The target, a YlxR domain-containing protein from Bowdeniella nasicola: MSDVVHVPERTCVGCRTRAPRDQLIRFVLREGRACYDPQAAASGRGAWLHPDETCRQAALRNRGMSRAFRTQVLAIDEITQ

The starting binder, a nanobody (VHH): QVQLQESGGGLVQTGGSLRLSCKASGRTDDLWNMAWSRQAPGKQREFVASIRVARGSAYYSGSVKGRFTVSRDNAKETVYLQMNDLKPEDSAVYYCAAIVVLLTGGLLLIPYYWGRGTQVTVSS

Co-folded model of the target and the binder:
Amino acid sequence: MSDVVHVPERTCVGCRTRAPRDQLIRFVLREGRACYDPQAAASGRGAWLHPDETCRQAALRNRGMSRAFRTQVLAIDEITQ
Amino acid sequence: QVQLQESGGGLVQTGGSLRLSCKASGRTDDLWNMAWSRQAPGKQREFVASIRVARGSAYYSGSVKGRFTVSRDNAKETVYLQMNDLKPEDSAVYYCAAIVVLLTGGLLLIPYYWGRGTQVTVSS
């Protein structure tokens, strides 16, 4: 009765390490923008980021959102690239 | 923008229990995560436990897993840390923290807020 399913893991676009998805901010692609998905429930491919400044800056330097979405991410809302 | 107020610290004997509370107030709609950290004298602050606001998933450091439980009262914007089977090495100032995720003017901001801390002392 203790076979607890662990939360699925995702790769952070900043540091490129895996973490449980509930420890990561989710973004989805909408019309060329990386849109913050606070409930982690919006449809589509997700990009995932640790909620810290180090990983945010690393994702900017390595173009992590654009690579995760396989297209150039033109704006934020949200990304300061 | 977010204020955090811890309570529930004190002096307890080895093997005892304490329950810490952290009340969040202010702009709480964008809370992403609430967490507990602790710092003993001469040591670096270390992660204890966290809870994801949206889904209630809890995470624990290895040193406290099985003994501590983090929970959240959604209606009261309050996070608790139930600490059982306390040991002298659990003595520390315990800090509540909150992570907020904001989008403003196309800019992603991830501000981090800390409470003032509450002392937990576990005697032998």
């Amino acid at each position: 009765m203790s076979d607890v399913v662990h939360v699925p893991e995702r790769t952070c676009v900043g540091c490129r390490t895996r973490a449980p998805r509930d420890q990561l901010i989710r973004f989805v692609l909408r019309e060329g923008r990386a849109c913050y998905d606070p409930q982690a429930a919006a449809s589509g491919r997700g990009a995932w980021l640790h909620p810290d400044e180090t990983c945010r800056q690393a994702a900017l330097r390595n173009r992590g959102m654009s690579r995760a979405f396989r297209t150039q991410v033109l704006a934020i809302d949200e990304i300061t690239q | 923008q977010v204020q955090l107020q811890e309570s529930g610290g004190g002096l307890v004997q080895t093997g005892g229990s304490l329950r810490l509370s952290c009340k969040a107030s202010g702009r709480t709609d964008d809370l992403w995560n609430m967490a507990w950290s602790r710092q003993a004298p001469g040591k670096q602050r270390e992660f204890v436990a966290s809870i994801r606001v949206a889904r209630g998933s809890a995470y624990y450091s290895g040193s406290v897993k099985g003994r501590f439980t983090v929970s959240r009262d959604n209606a009261k914007e309050t996070v608790y840390l139930q600490m059982n089977d306390l040991k002298p090495e659990d003595s520390a100032v315990y800090y509540c923290a909150a992570i907020v995720v904001l989008l403003t003017g196309g800019l992603l901001l991830i501000p981090y807020y800390w409470g003032r801390g509450t002392q937990v002392t576990v005697s032998s």

The site runs from a target helix carrying D22 and Q23, across strand residues I25, F27 and Y36, to another strand stretch at I76 to E78. Around it lie loop residues P38 and P51 and the helical R56. The binder meets it with all three CDR loops. Numbering is sequential along each chain and follows no antibody scheme. All structures and outcomes here come from computation, and none from experiment.

## Positions 32 and 103

Is the W32->Y + L103->F mutant an improvement over the starting binder? No, it is predicted to be a step backward. W32 in CDR1 lies against target Q23, L24, I25 and P51, and L103 in CDR3 against target Y36, D77 and E78. The mutant has no reliable placement, so neither the added hydroxyl at 32 nor the ring at 103 can be singled out.

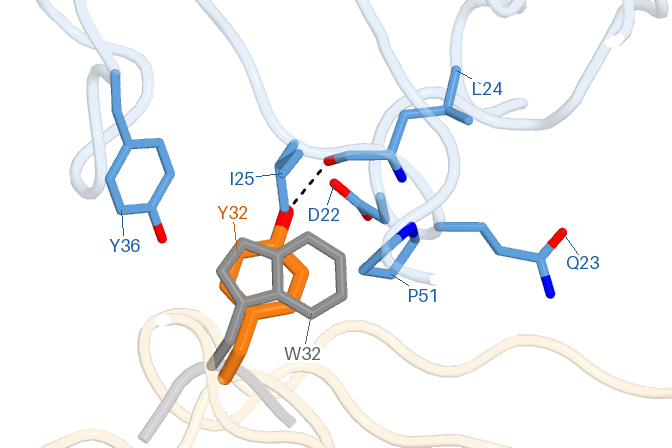
W32->Y beside target Q23, L24, I25 and P51, with the old side chain gray, the new one orange and target residues blue. Only one of the repeated predictions is pictured each time, with dashes for its possible hydrogen bonds; the discussion ignores those that don't recur across predictions.

## Positions 101 and 106

Would the binder bind better or worse after V101->T + G106->Y? Worse, the prediction says. In CDR3, V101 sits on target I25 and Y36, while G106 grazes target I76. The mutant finds no settled pose. A hydroxyl may be unwelcome on that nonpolar patch, or a ring may not fit where glycine was.

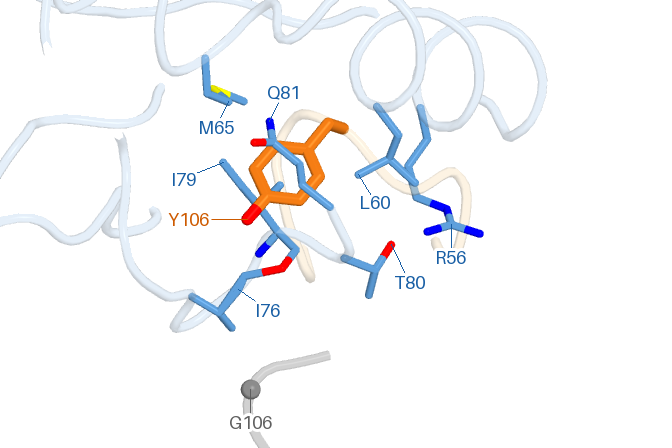
G106->Y, laid onto the earlier design's pose, near target R56, L60, M65 and I76.

## Positions 107 and 108

Is L107->G + L108->W worth making? Probably not; binding is predicted to fall. In CDR3, L107 has no lasting target contact, but L108 rests against target F27 and R56. The mutant cannot be placed with confidence. Crowding by tryptophan and loosening of the loop by glycine are both plausible causes.

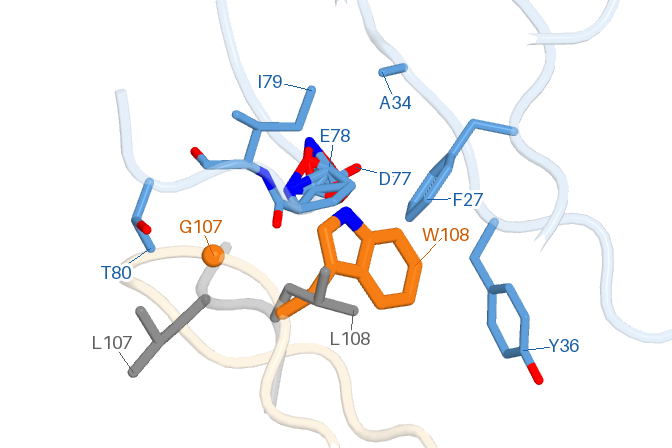
L107->G + L108->W, laid onto the earlier design's pose, with target F27, Y36 and D77.

## Position 110

Does I110->T weaken or strengthen association with the target? It weakens it, as computed. I110 in CDR3 leans on target P51 and R56, and with threonine the pose becomes uncertain. Threonine keeps the branched shape but is smaller and polar, which suggests that the hydrocarbon surface of isoleucine matters here.

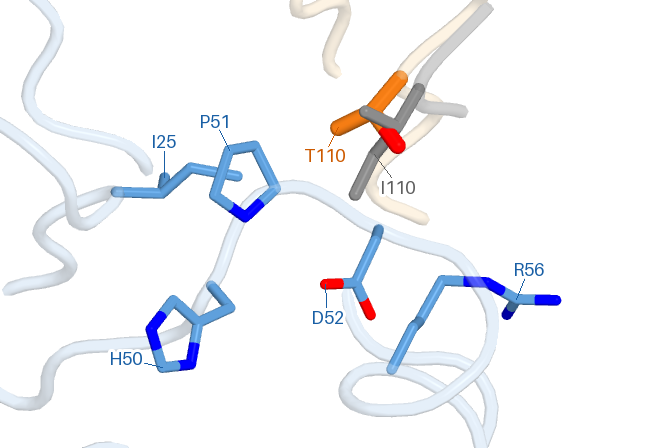
I110->T, laid onto the earlier design's pose, with target I25, P51 and R56.

## Positions 32 and 112

Does W32->F + Y112->R improve on the starting binder? Yes, a predicted improvement. F32 covers the same target residues as tryptophan, Q23, L24, I25 and P51, so a smaller ring apparently suffices. In CDR3, Y112 has no regular contact, whereas R112 brushes target P51 and D52, whose negative charge may suit it. Binder R55 also gains a hydrogen bond to the backbone of target Q39. The credit cannot be divided, and both substitutions are carried forward.

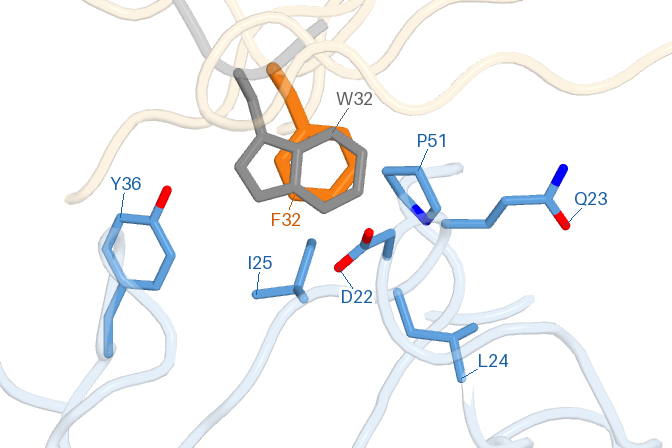
W32->F among target Q23, L24, I25 and P51.

## Positions 52 and 103

Would binding be better or worse after R52->I + L103->R? Much worse, by prediction, and no dependable pose emerges. R52 in CDR2 hydrogen-bonds to the backbone of target P38, which an isoleucine side chain cannot do. L103 now lies along target I76, D77 and E78. Those acids might seem to invite arginine, but this pair gives no sign of a benefit.

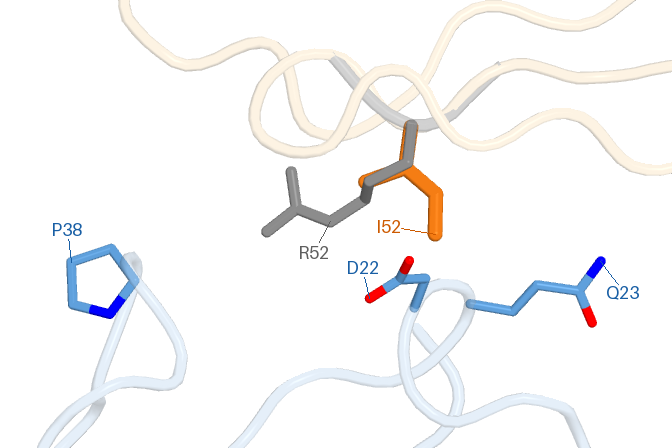
R52->I, laid onto the earlier design's pose, with target D22, Q23 and P38.

## Positions 54 and 104

Is A54->T + T104->R worth it? Probably, yes: a gain in binding is predicted. Neither position 54 in CDR2 nor 104 in CDR3 touches the target consistently, before or after, and binder R55 loses its bond to the backbone of target Q39. The contacts do not explain the gain. Both substitutions join the best design so far.

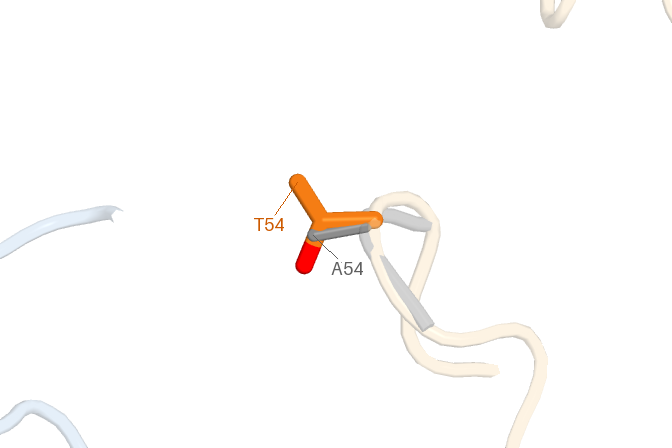
A54->T, with no target residue close enough to be drawn.

## Position 101

Does V101->M weaken or strengthen the association? It is predicted to weaken it greatly. Valine fits against target I25 and Y36, while the methionine mutant has no convincing pose. Both side chains are nonpolar, so the position probably needs the short, branched shape as well.

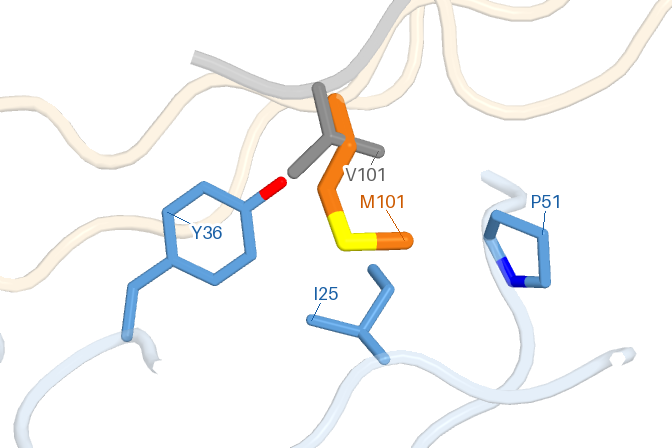
V101->M, laid onto the earlier design's pose, with target I25, Y36 and P51.

## Positions 32 and 99

Is F32->Y + I99->V an improvement over the best design so far? No, it is a large predicted step backward. Y32 hydrogen-bonds to the backbone of target L24 and stays on I25 and P51, but gives up phenylalanine's packing with Q23 and L24. In CDR3, V99 sits against target P51, which isoleucine only skims. Binder R52 loses a bond to the backbone of target D22. The new contacts apparently fail to repay the lost ones, though neither substitution is isolated.

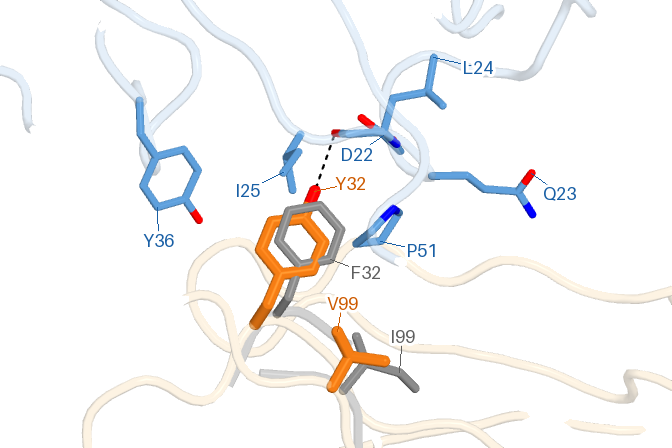
F32->Y + I99->V with target D22, Q23, L24, I25 and P51.

## Position 55

Would the binder do better or worse after R55->L? Better, according to the prediction. R55 in CDR2 lies against target D22 and forms a salt bridge with it; leucine keeps only the packing. An exposed salt bridge often earns little because water competes for both charges, and in the starting design R55 is also near the like charge of target R21. Either could explain the gain. L55 is carried forward.

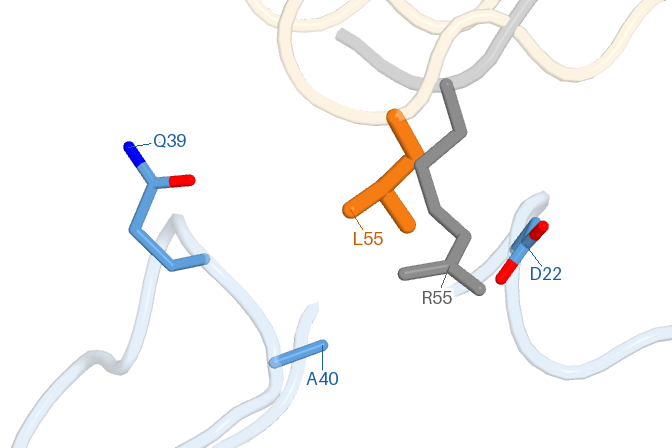
R55->L beside target D22, Q39 and A40.

## Position 103

Is L103->D worth making? Probably not; binding is predicted to fall sharply, and the binder's placement becomes unclear. Leucine lies along target I76, D77 and E78. Aspartate offers less nonpolar surface and would bring a negative charge up to two acids, a likely source of repulsion.

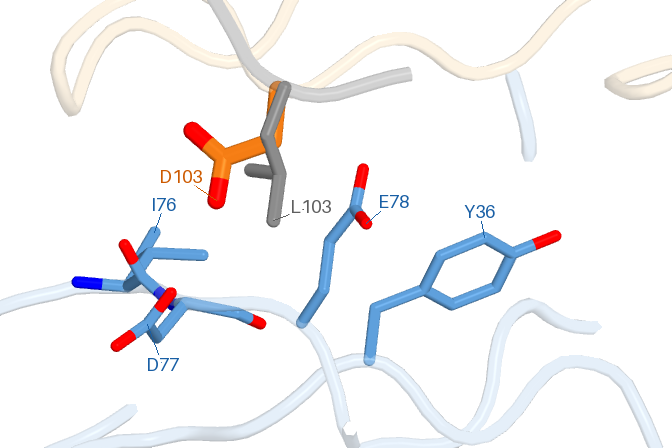
L103->D, laid onto the earlier design's pose, with target I76, D77 and E78.

## Positions 32 and 101

Does F32->Y + V101->N weaken or strengthen the association? It weakens it greatly in the model, leaving no trustworthy pose. Both substitutions add polar groups around target I25, which F32 and V101 each touch. Burying such groups can be costly. Every mutant with tyrosine at 32 fares worse, although each carries a second substitution.

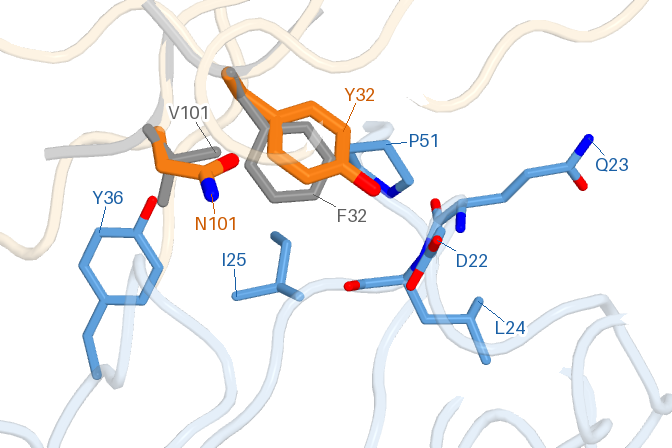
F32->Y + V101->N, laid onto the earlier design's pose, with target L24, I25, Y36 and P51.

## Position 99

Does I99->F improve on the best design so far? No, it is predicted to be a major step backward. I99 only just reaches target P51, yet the larger ring yields no well-defined complex. A light contact need not mean spare room: phenylalanine may crowd the interface or the binder's own loop.

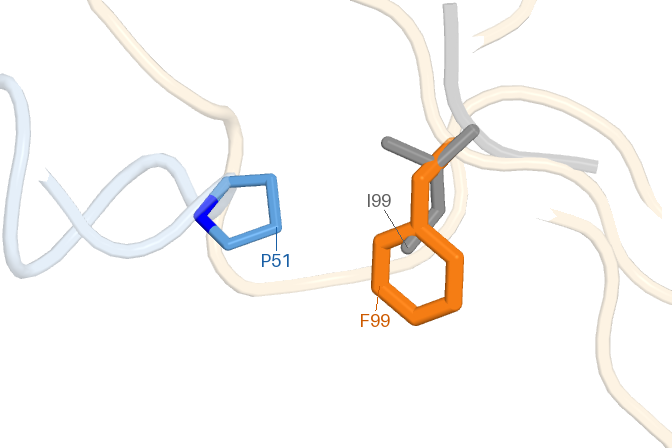
I99->F, laid onto the earlier design's pose, beside target P51.

## Positions 58 and 102

Would binding be better or worse after A58->T + L102->R? Neither; it is expected to be similar. Position 58 in CDR2 and 102 in CDR3 make no persistent target contact in either form, which probably explains the tolerance. The substitutions are not kept.

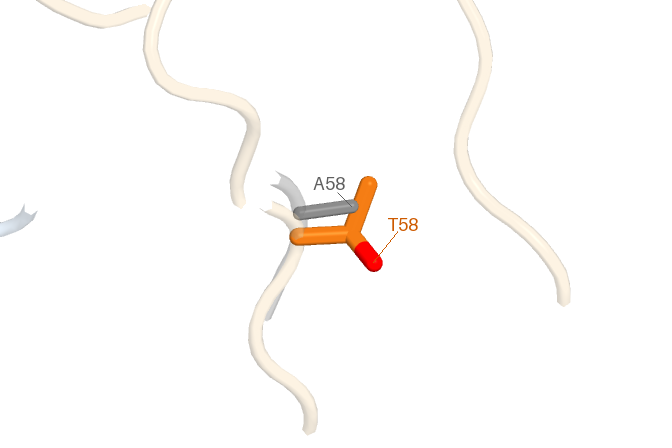
A58->T, with no target residue near enough to be shown.

## Positions 29 and 55

Is D29->L + L55->R worth it? Probably not; a steep fall in binding is predicted, with no secure pose. Restoring arginine undoes the earlier gain beside target D22, but the same design with R55 and D29 does hold a pose. That points to D29->L as an added cost. D29 in CDR1 has no stable target contact, so any role it plays is presumably indirect.

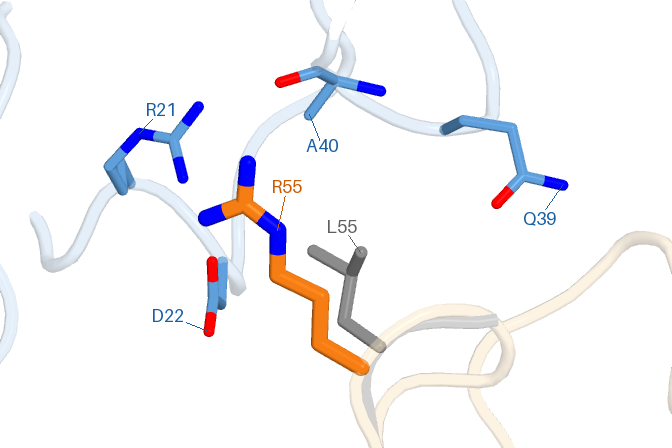
L55->R, laid onto the earlier design's pose, with target R21, D22, Q39 and A40.

## Positions 57 and 99

Does S57->N + I99->L weaken or strengthen the association? It is computed to weaken it greatly. N57 in CDR2 keeps serine's hydrogen bond and packing with target D22, and L99 meets target P51 more fully, but the binder shifts. Binder R52 gains packing and Y59 a hydrogen bond with target D22, and L108 reaches target I25. Meanwhile R52 loses its bond to the backbone of target P38, and I110 leaves target R56. Those lost contacts may be the more valuable ones.

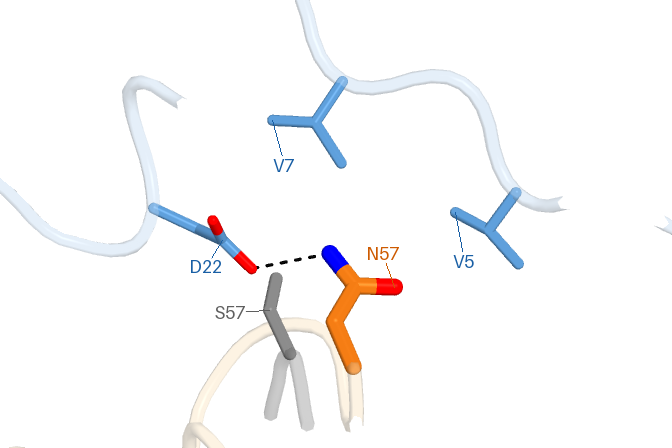
S57->N with target V5, V7 and D22.

## Position 103 again

Is L103->Y an improvement over the best design so far? No, it is a large step backward in predicted binding. Tyrosine hydrogen-bonds to the backbone of target A34 and lies against Y36, but abandons leucine's contacts with target I76, D77 and E78. With the other mutants here, this suggests that leucine's fit along that strand is hard to replace.

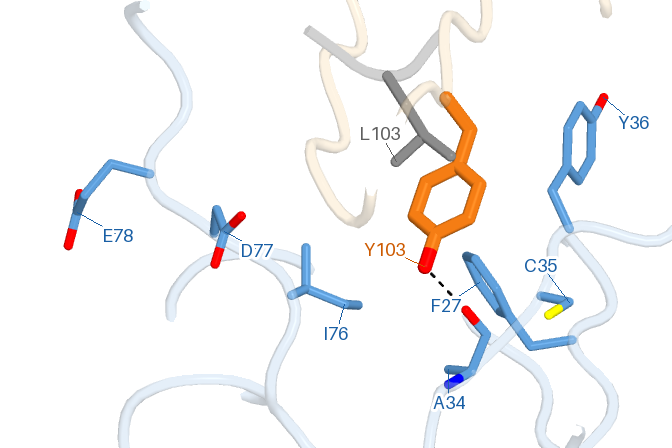
L103->Y with target A34, Y36, I76, D77 and E78.

## Positions 52 and 55

Would the binder bind better or worse after R52->L + L55->F? Far worse, the model suggests. R52 hydrogen-bonds to the backbone of target D22 and P38, whereas L52 merely rests against D22. F55 keeps target D22 and adds A40. Binder Y59 gains a hydrogen bond to target D22, while S57 loses its packing there. The missing backbone bonds are a plausible cause, but the ring at 55 may contribute.

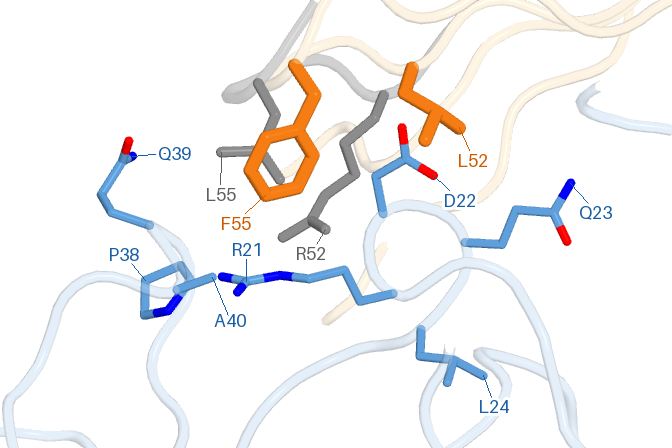
R52->L + L55->F with target R21, D22, P38 and A40.

## The resulting design

The best design overall carries W32->F + A54->T + R55->L + T104->R + Y112->R: QVQLQESGGGLVQTGGSLRLSCKASGRTDDLFNMAWSRQAPGKQREFVASIRVTLGSAYYSGSVKGRFTVSRDNAKETVYLQMNDLKPEDSAVYYCAAIVVLLRGGLLLIPRYWGRGTQVTVSS

It is predicted to bind far better than the starting binder, with moderate confidence in the modelled interface. In this complex, binder T54 also hydrogen-bonds to the backbone of target P38, a contact not seen when it is first introduced.

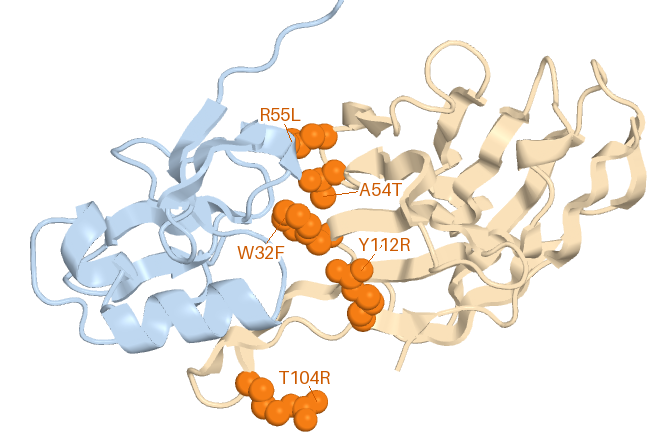
The whole final complex, target pale blue and binder pale orange, with side chains that differ from the start as orange spheres.

## What this target wants

The predictions favor a closely fitted nonpolar center. Binder F32 provides a plain ring over target Q23, L24, I25 and P51, and V101 a short branched side chain on target I25 and Y36. Medium aliphatic side chains complete it: L103 along target I76 to E78, L108 on target F27 and R56, and I110 on target I25, P51, D52 and R56.

Around target D22 and P38, they favor hydrogen-bond donors in CDR2: R52 and T54 for the target backbone, and a small S57 for D22. Binder Y59 rests on target P20, D22 and Q23, and leucine is preferred to arginine at 55.

The single substitutions argue against a ring at binder position 99, a longer chain at 101, an acid or tyrosine at 103, and threonine at 110. Paired substitutions add caution about tyrosine at 32, polar groups at 101, and replacing D29, R52 or I99. A new hydrogen bond is no promise of better predicted binding, particularly when established contacts are lost to make it.